Mutating a minibinder against a RimJ/RimL family acetyltransferase

The target was a RimJ/RimL family protein N-acetyltransferase from Zhihengliuella.

Target sequence: MSVHVREFSREDAQFLGHLARDPRVVRFVGDGSVWSDAYIAERTAQALAPDAWGELGSARWVTIRCDDVESESDDHRIGLALAMFKDLGGDIGPCTEVGYWLDPEFWGCGLAKPMVAAVVAWVEAGMAGKESTKLVARIAPENAASAATVLKLGFERAGVSDGMDVFTRLV

Starting binder sequence: MKFTLEEIWEVVKPQINEKRYEEVREEMEELIKEVKGEEGKVSEEELEKYRPNKKGKKLQAFDVLEEGLDILEYKNQ

Predicted complex (target, then binder):
């Protein structure tokens, strides 16, 4: 498969900041503002200290790579993803929430769906043998592109949380 | 459901880097013409019959068109 993940490492630190400072990337994240330097540093530190799978509050980060893109350094990096194990309460309960960003350089290349598929596969592999592997994506109502993508990848609509549409993918 | 190039373009445009608008739209139009000729509307089912088996501009255009059709189907449910 030409789109795959690689665990976040120190070499990826500036890439996270690059994406988080792009208003197009963060448009549907939080209040839509680019991330402050302090917040980028906090999330980078989190990314460099991956937690064990399935622990409440755990967080793990990967870069998304594509073998078919041009790269002088052979890094093939096109995006970034995060998985957090949390309890959203109500009908959702314990779950792994995923988020993903595609670098704007690679928009319009047909990479969004393969990227999300690689994220799903990553979480499923990491949670293999654990009791719960409910995947959740919380998507801004205005973000129809992301909603359409996850629906095509087997997620289903499961309500609203904090003003975000909730999509789940069960075992 | 069937949609025109313009309808598809308007929903995928925010997902395309502005420097690539002209290139991507042209490639989408060429593929739609291959699928439907001068007819103006395409469905995902019709498009699927033309899925390229090799990587390149045609596969990129196919994937962008598919993404747009997915968005339009979602919005029209």
């Amino acid at each position: 498969m030409s789109v795959h993940v690689r665990e976040f490492s120190r070499e990826d630190a500036q890439f996270l900041g690059h994406l988080a400072r792009d208003p197009r990337v963060v448009r549907f994240v939080g209040d839509g503002s680019v991330w402050s330097d302090a917040y980028i540093a906090e999330r980078t530190a989190q990314a460099l200290a991956p937690d064990a799978w399935g622990e409440l509050g755990s967080a793990r980060w990967v870069t998304i790579r594509c073998d078919d893109v041009e790269s002088e350094s052979d890094d093939h990096r096109i995006g970034l993803a995060l998985a957090m194990f949390k309890d959203l309460g109500g009908d959702i309960g314990p779950c792994t929430e995923v988020g993903y960003w595609l670098d704007p350089e690679f928009w319009g290349c047909g990479l969004a769906k393969p990227m999300v598929a690689a994220v799903v596969a990553w979480v499923e592999a990491g949670m293999a043998g654990k009791e719960s592997t409910k995947l959740v994506a919380r998507i801004a109502p205005e973000n129809a592109a992301s909603a359409a993508t996850v629906l095509k990848l087997g997620f289903e609509r499961a309500g609203v949380s904090d003003g975000m549409d909730v999509f789940t993918r069960l075992v | 459901m069937k949609f025109t190039l313009e309808e598809i373009w308007e929903v995928v445009k925010p997902q395309i880097n502005e420097k690539r608008y002209e290139e991507v739209r042209e490639e989408m139009e060429e593929l739609i013409k291959e699928v439907k000729g001068e007819e103006g509307k395409v469905s995902e089912e019709e498009l699927e019959k033309y899925r390229p088996n090799k990587k390149g501009k045609k596969l990129q255009a196919f994937d962008v068109l598919e993404e747009g059709l997915d968005i339009l189907e979602y919005k029209n449910q």

All structures and changes in binding described here were computed from predicted interfaces, and none was measured.

The first step applied Y74K to the starting binder, the initial template, and the complex was predicted to form far less readily. Tyr74, on the binder's fourth helix, had rested against Ala144, Ala147 and Leu151 on a target helix. With lysine there, the model could not place the binder reliably. A flexible, charged chain is probably a poor substitute for a ring on such a nonpolar patch.

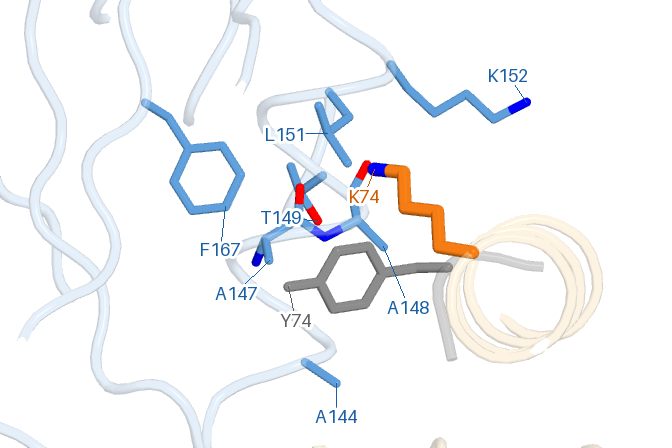
Y74K overlaid on the template's pose near target Ala144, Ala147 and Leu151, with the old side chain gray, the new one orange and target residues blue. Here and below, any dashes link polar atoms that lie close in one sampled model; the text counts only contacts that most of the models share.

The next mutation, D70P, seemed to hurt predicted binding badly. Asp70, on the same binder helix, had formed salt bridges with target Lys113 and Lys152, and the variant had no dependable pose. Proline removes the charge and also lacks the backbone hydrogen that a helix needs, so either effect could have been responsible.

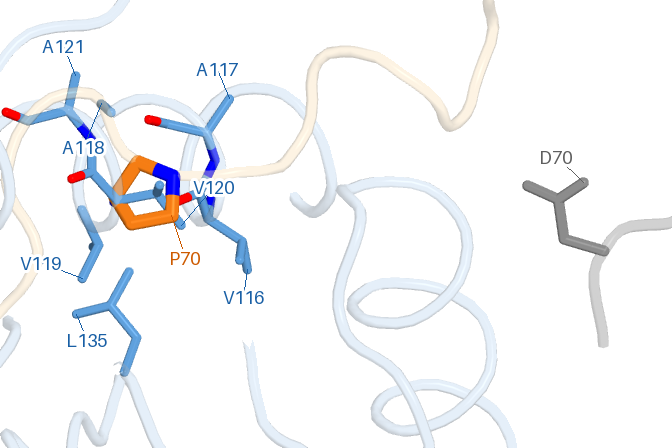
D70P overlaid on the template's pose, with target Val116 through Ala121 and Leu135 drawn.

With Y74F in place, the binder was predicted to underperform the template. Phe74 kept tyrosine's contacts and added target Ala148. Elsewhere, binder Asn17 lost its hydrogen bond to the backbone of target Pro104, and binder Gln60 left target Cys109. The two rings differ only by a hydroxyl, which had no identified partner, so the local contacts did not explain the decline.

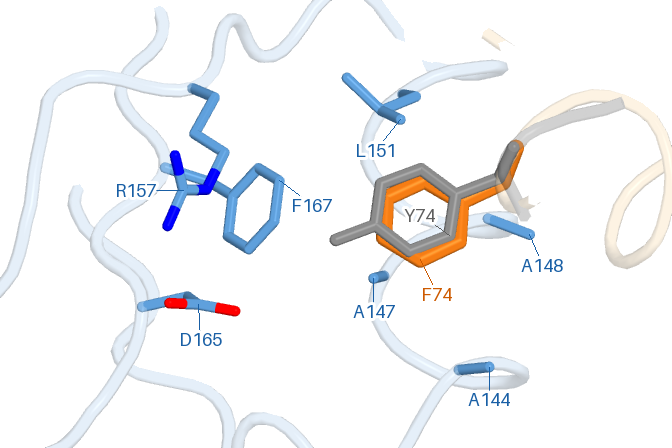
Y74F beside target Ala144, Ala147, Ala148 and Leu151.

For Y74I, the computed verdict was worse than the template. The tyrosine's packing gave way to an uncertain pose. Isoleucine is nonpolar, but it is shorter and branches close to the backbone, so it may have covered the target's alanine patch less well than a flat ring.

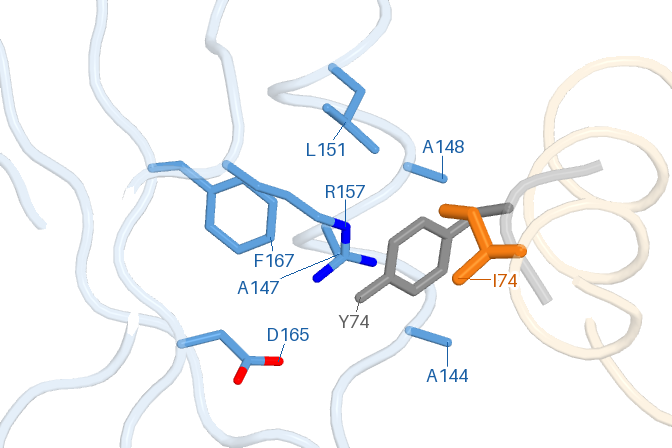
Y74I with target Ala144, Ala147, Ala148 and Leu151.

With Y74R, the modelled binder held the target far less tightly. No trustworthy arrangement emerged to replace the contacts of Tyr74. Arginine has ample length and a flat tip, but like lysine it brings a positive charge, which would be costly to bury against alanine and leucine.

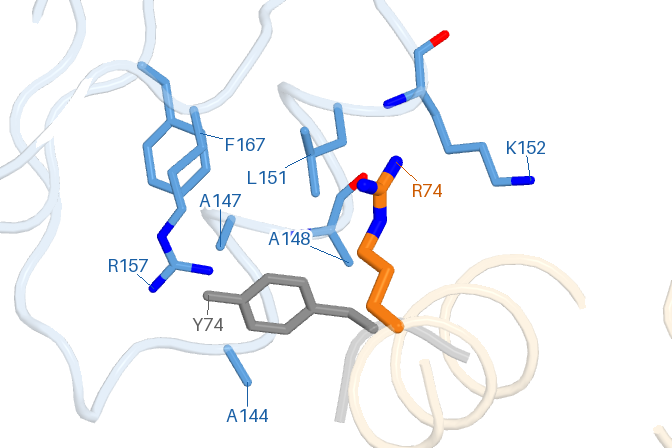
Y74R overlaid on the template's pose near target Ala144, Ala147, Leu151 and Lys152.

When the binder underwent N17R, its complex was expected to form less readily. Asn17, in a binder loop, had hydrogen-bonded to the backbone of target Pro104. Arg17 instead lay against target Glu105 and formed a salt bridge with it. Meanwhile, binder Arg20 lost its hydrogen bond to the backbone of target Trp107, and binder Gln15 and Lys55 lost their packing on target Ala145 and Asp68, respectively. An exposed salt bridge apparently did not make up for these losses.

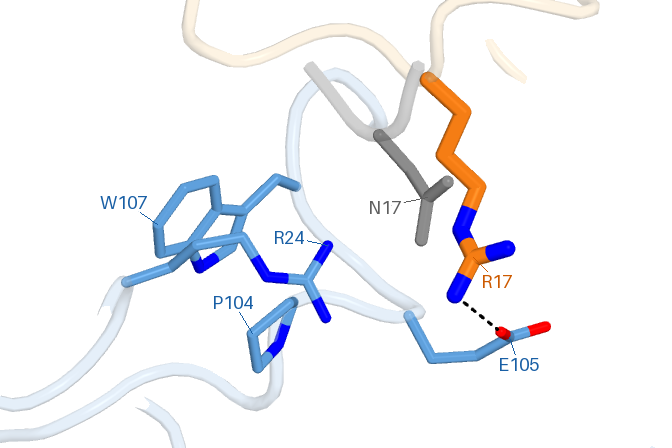
N17R among target Arg24, Pro104, Glu105 and Trp107.

The mutation I71F looked very harmful to computed binding. Ile71, on the binder's fourth helix, had nestled against target Ala144 and Ala145, whereas the variant's placement was unresolved. Alanines allow a partner helix to approach closely, and the larger ring may not have fitted in that narrow space.

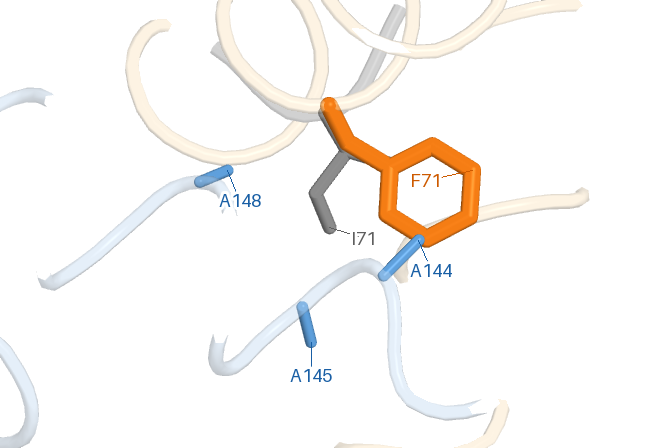
I71F next to target Ala144, Ala145 and Ala148.

Carrying Y74L, the binder fell short of the template in predicted binding. Leu74 still reached target Leu151 but no longer covered Ala144 or Ala147, and neighboring binder Lys75 also lost contact with Ala144. Leucine seemed to have suitable chemistry but too little breadth to span the patch.

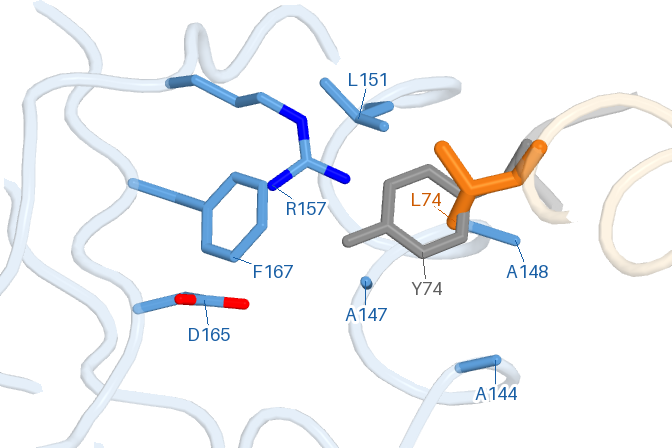
Y74L facing target Ala144, Ala147, Ala148 and Leu151.

The prediction for Y74Q was much worse than the template. The model found no convincing pose once the tyrosine's packing was gone. Glutamine is neutral, so charge alone could not account for the pattern at binder position 74. Nonpolar replacements had cost less than polar or charged ones, suggesting that this patch favored a hydrophobic cover.

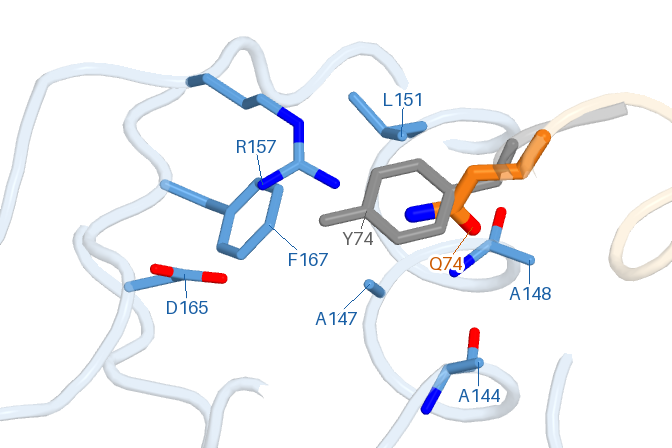
Y74Q near target Ala144, Ala147, Ala148 and Leu151.

With I16L and V64K together, the binder was predicted to bind much more weakly. Ile16, in the binder loop, and Val64, on the fourth helix, had both pressed against Gly108 in a target loop. The variant could not be positioned with any certainty. Glycine leaves the backbone open to close packing, which a reshaped side chain or a new charge could have disturbed, but neither mutation was tested alone.

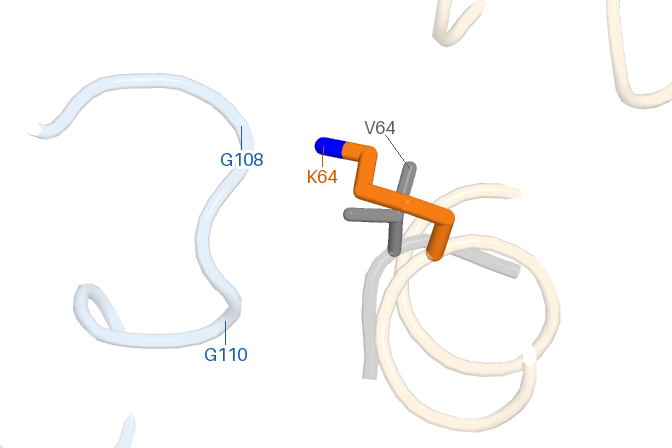
V64K with target Gly108 and Gly110.

After the binder received N17Q and D70H, the modelled complex formed less readily. Gln17 only grazed target Pro104 and Glu105, without asparagine's hydrogen bond. His70 still leaned on target Lys152 but made neither of aspartate's salt bridges, and binder Glu66 lost its bridge to target Lys113. A longer amide and the loss of a negative charge were both plausible causes, and this step could not separate them.

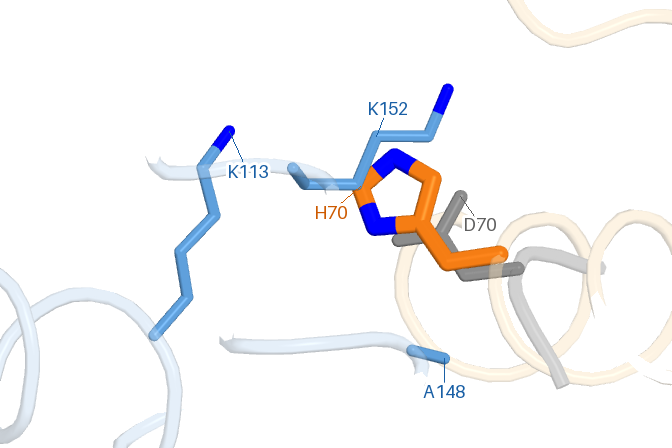
D70H near target Lys113, Ala148 and Lys152.

The pair Q15F and I71L seemed to hurt binding in the model. In the binder loop, Phe15 kept glutamine's contact with target Ala145 and its backbone hydrogen bond to target Gly108, and it added packing against target Trp107. Leu71 retained target Ala144 but lost Ala145. Binder Glu67 gained contact with target Gly110, while binder Asn17, Arg20 and Gln60 lost their links to target Pro104, Trp107 and Cys109, respectively. The new packing may have come at the expense of backbone hydrogen bonds, though neither mutation could be singled out.

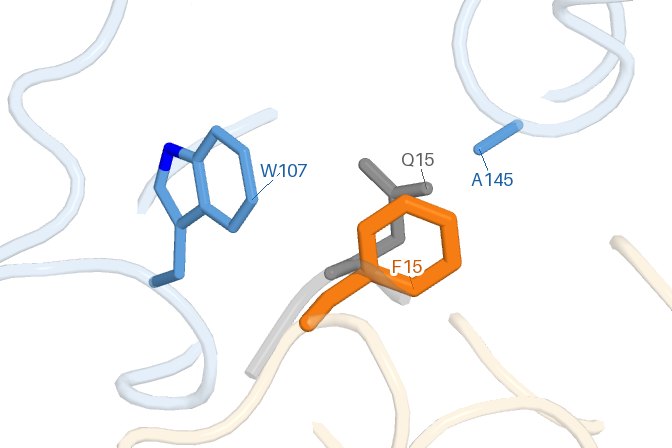
Q15F beside target Trp107 and Ala145.

With V64Y and E66Q in place, predicted binding fell far below that of the template. Binder Val64 had sat against target Gly108, and Glu66, on the same helix, had paired with target Lys113. The variant yielded no reliable structure of the complex. Tyrosine may have crowded the target loop, and glutamine cannot form a salt bridge, but their separate effects were unknown.

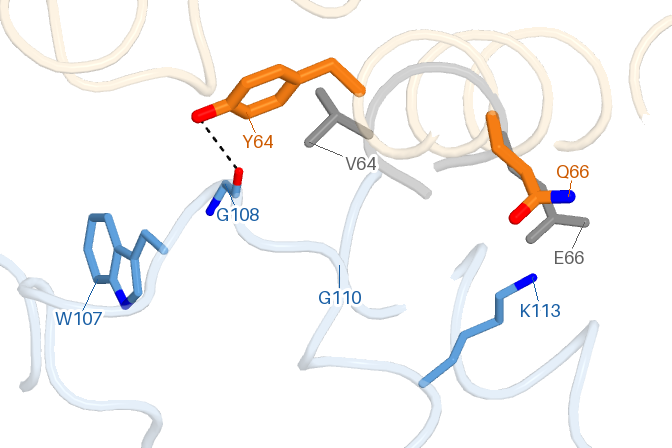
V64Y and E66Q with target Trp107, Gly108, Gly110 and Lys113.

For R20E, the computed verdict was better than the template. Arg20, on the binder's second helix, had donated hydrogen bonds to the backbone of target Trp107 and Gly108, whereas Glu20 made no lasting contact. Binder Asp63 replaced Gln60 against target Cys109. These contacts offered no clear reason for the gain. The R20E variant became the template.

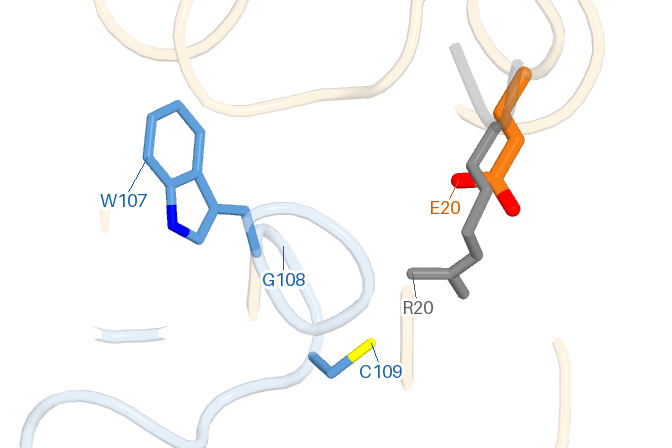
R20E near target Trp107, Gly108 and Cys109.

With Q15N and Y74R added to this template, the binder was expected to bind far less tightly. Binder Gln15 had made a backbone hydrogen bond to target Gly108, and binder Tyr74 had covered target Ala144, Ala147, Ala148 and Leu151. The variant's pose was too uncertain to interpret. Y74R alone had been very damaging earlier and was the likelier cause, leaving the effect of Q15N open. The template was unchanged.

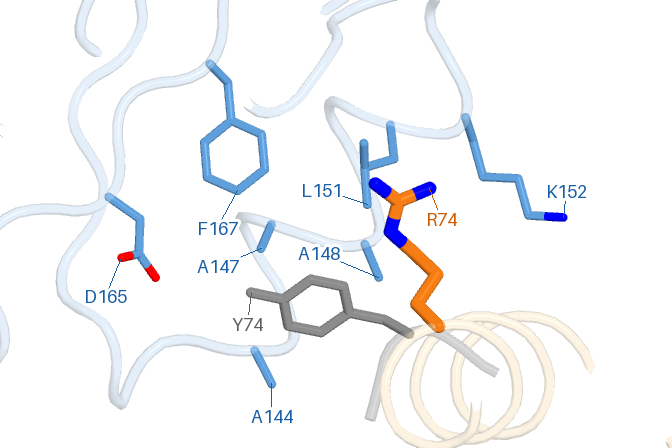
Y74R overlaid on the template's pose beside target Ala144, Ala147, Ala148 and Leu151.

When the binder underwent V12I and E66V, its complex was predicted to form more readily. Position 12, on the binder's first helix, had no persistent target contact as either valine or isoleucine. Val66 merely brushed target Lys113, giving up glutamate's salt bridge, so that bridge was dispensable here. The more hydrophobic side chains might have altered the binder's own packing, but the contacts did not explain the gain or assign it to either mutation. Both were carried into the template.

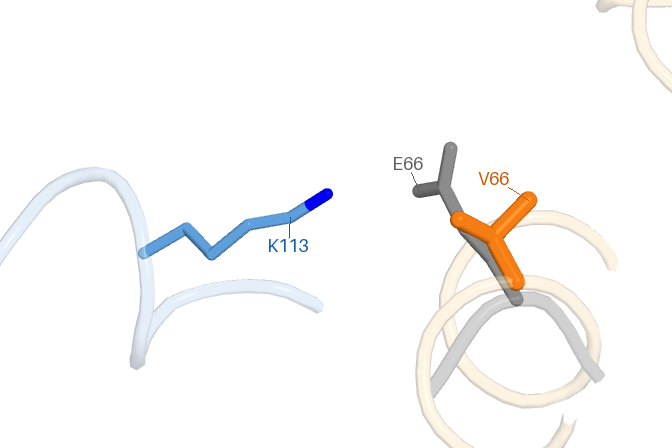
E66V next to target Lys113.

The mutation E20R seemed to help predicted binding greatly. In this template, binder Glu20 had only skimmed target Trp107. The restored arginine hydrogen-bonded to the backbone of target Glu105 and Trp107 and lay against Cys109. Nearby, binder Ile16 gained packing on target Gly108, Asn17 a backbone hydrogen bond with target Trp107, and Lys19 a salt bridge with target Glu105. Arginine can donate to backbone carbonyls as glutamate cannot, yet removing it had helped earlier. Its value therefore appeared to depend on context, perhaps because V12I and E66V let this region settle differently against the target loop. The mutation was kept.

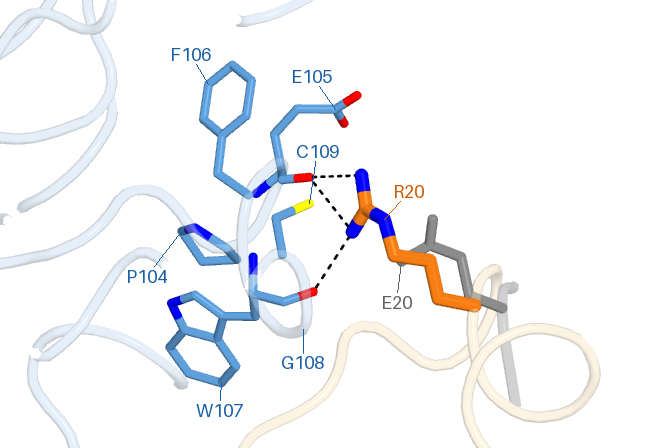
E20R along the target loop from Pro104 to Cys109.

This last design was the best overall and was predicted to bind far better than the start, with a confidently modelled interface. Because position 20 had returned to arginine, it differed from the starting binder only by V12I and E66V.

Final binder sequence: MKFTLEEIWEVIKPQINEKRYEEVREEMEELIKEVKGEEGKVSEEELEKYRPNKKGKKLQAFDVLVEGLDILEYKNQ

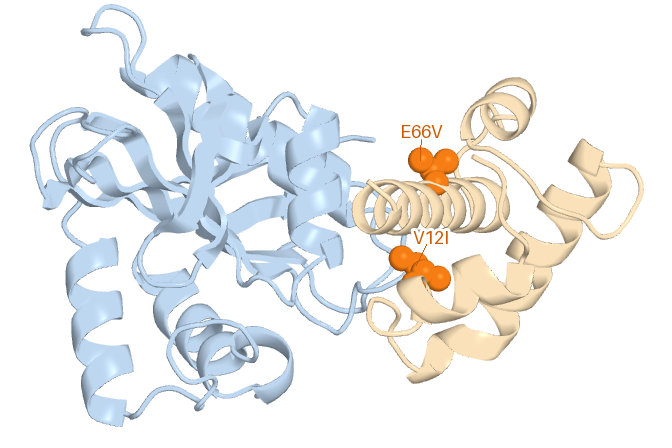
The final complex, with the target pale blue, the binder pale orange and the side chains that differ from the start shown as orange spheres.

Against the target helix bearing Ala144 to Lys152, the predictions favored a broad, largely nonpolar side chain at binder position 74, with tyrosine ahead of everything tried, and isoleucine at 71. They also favored keeping acidic Asp70 against target Lys113 and Lys152. Binder Glu44 and Glu73 paired with Lys152 as well, and binder Lys55 with target Asp68, although these positions were never varied.

Along the target loop from Pro104 to Cys109, the predictions favored backbone hydrogen bonds from binder Gln15, the short amide Asn17 and, alongside Ile12 and Val66, Arg20. Binder Lys19 complemented target Glu105, while compact, nonpolar Ile16 and Val64 covered target Gly108. The changes to avoid, by these predictions, were polar or charged replacements at binder position 74, proline at 70, a large ring at 71 and arginine at 17. Bulk or charge at 64 was also suspect, though it was only tested together with other mutations.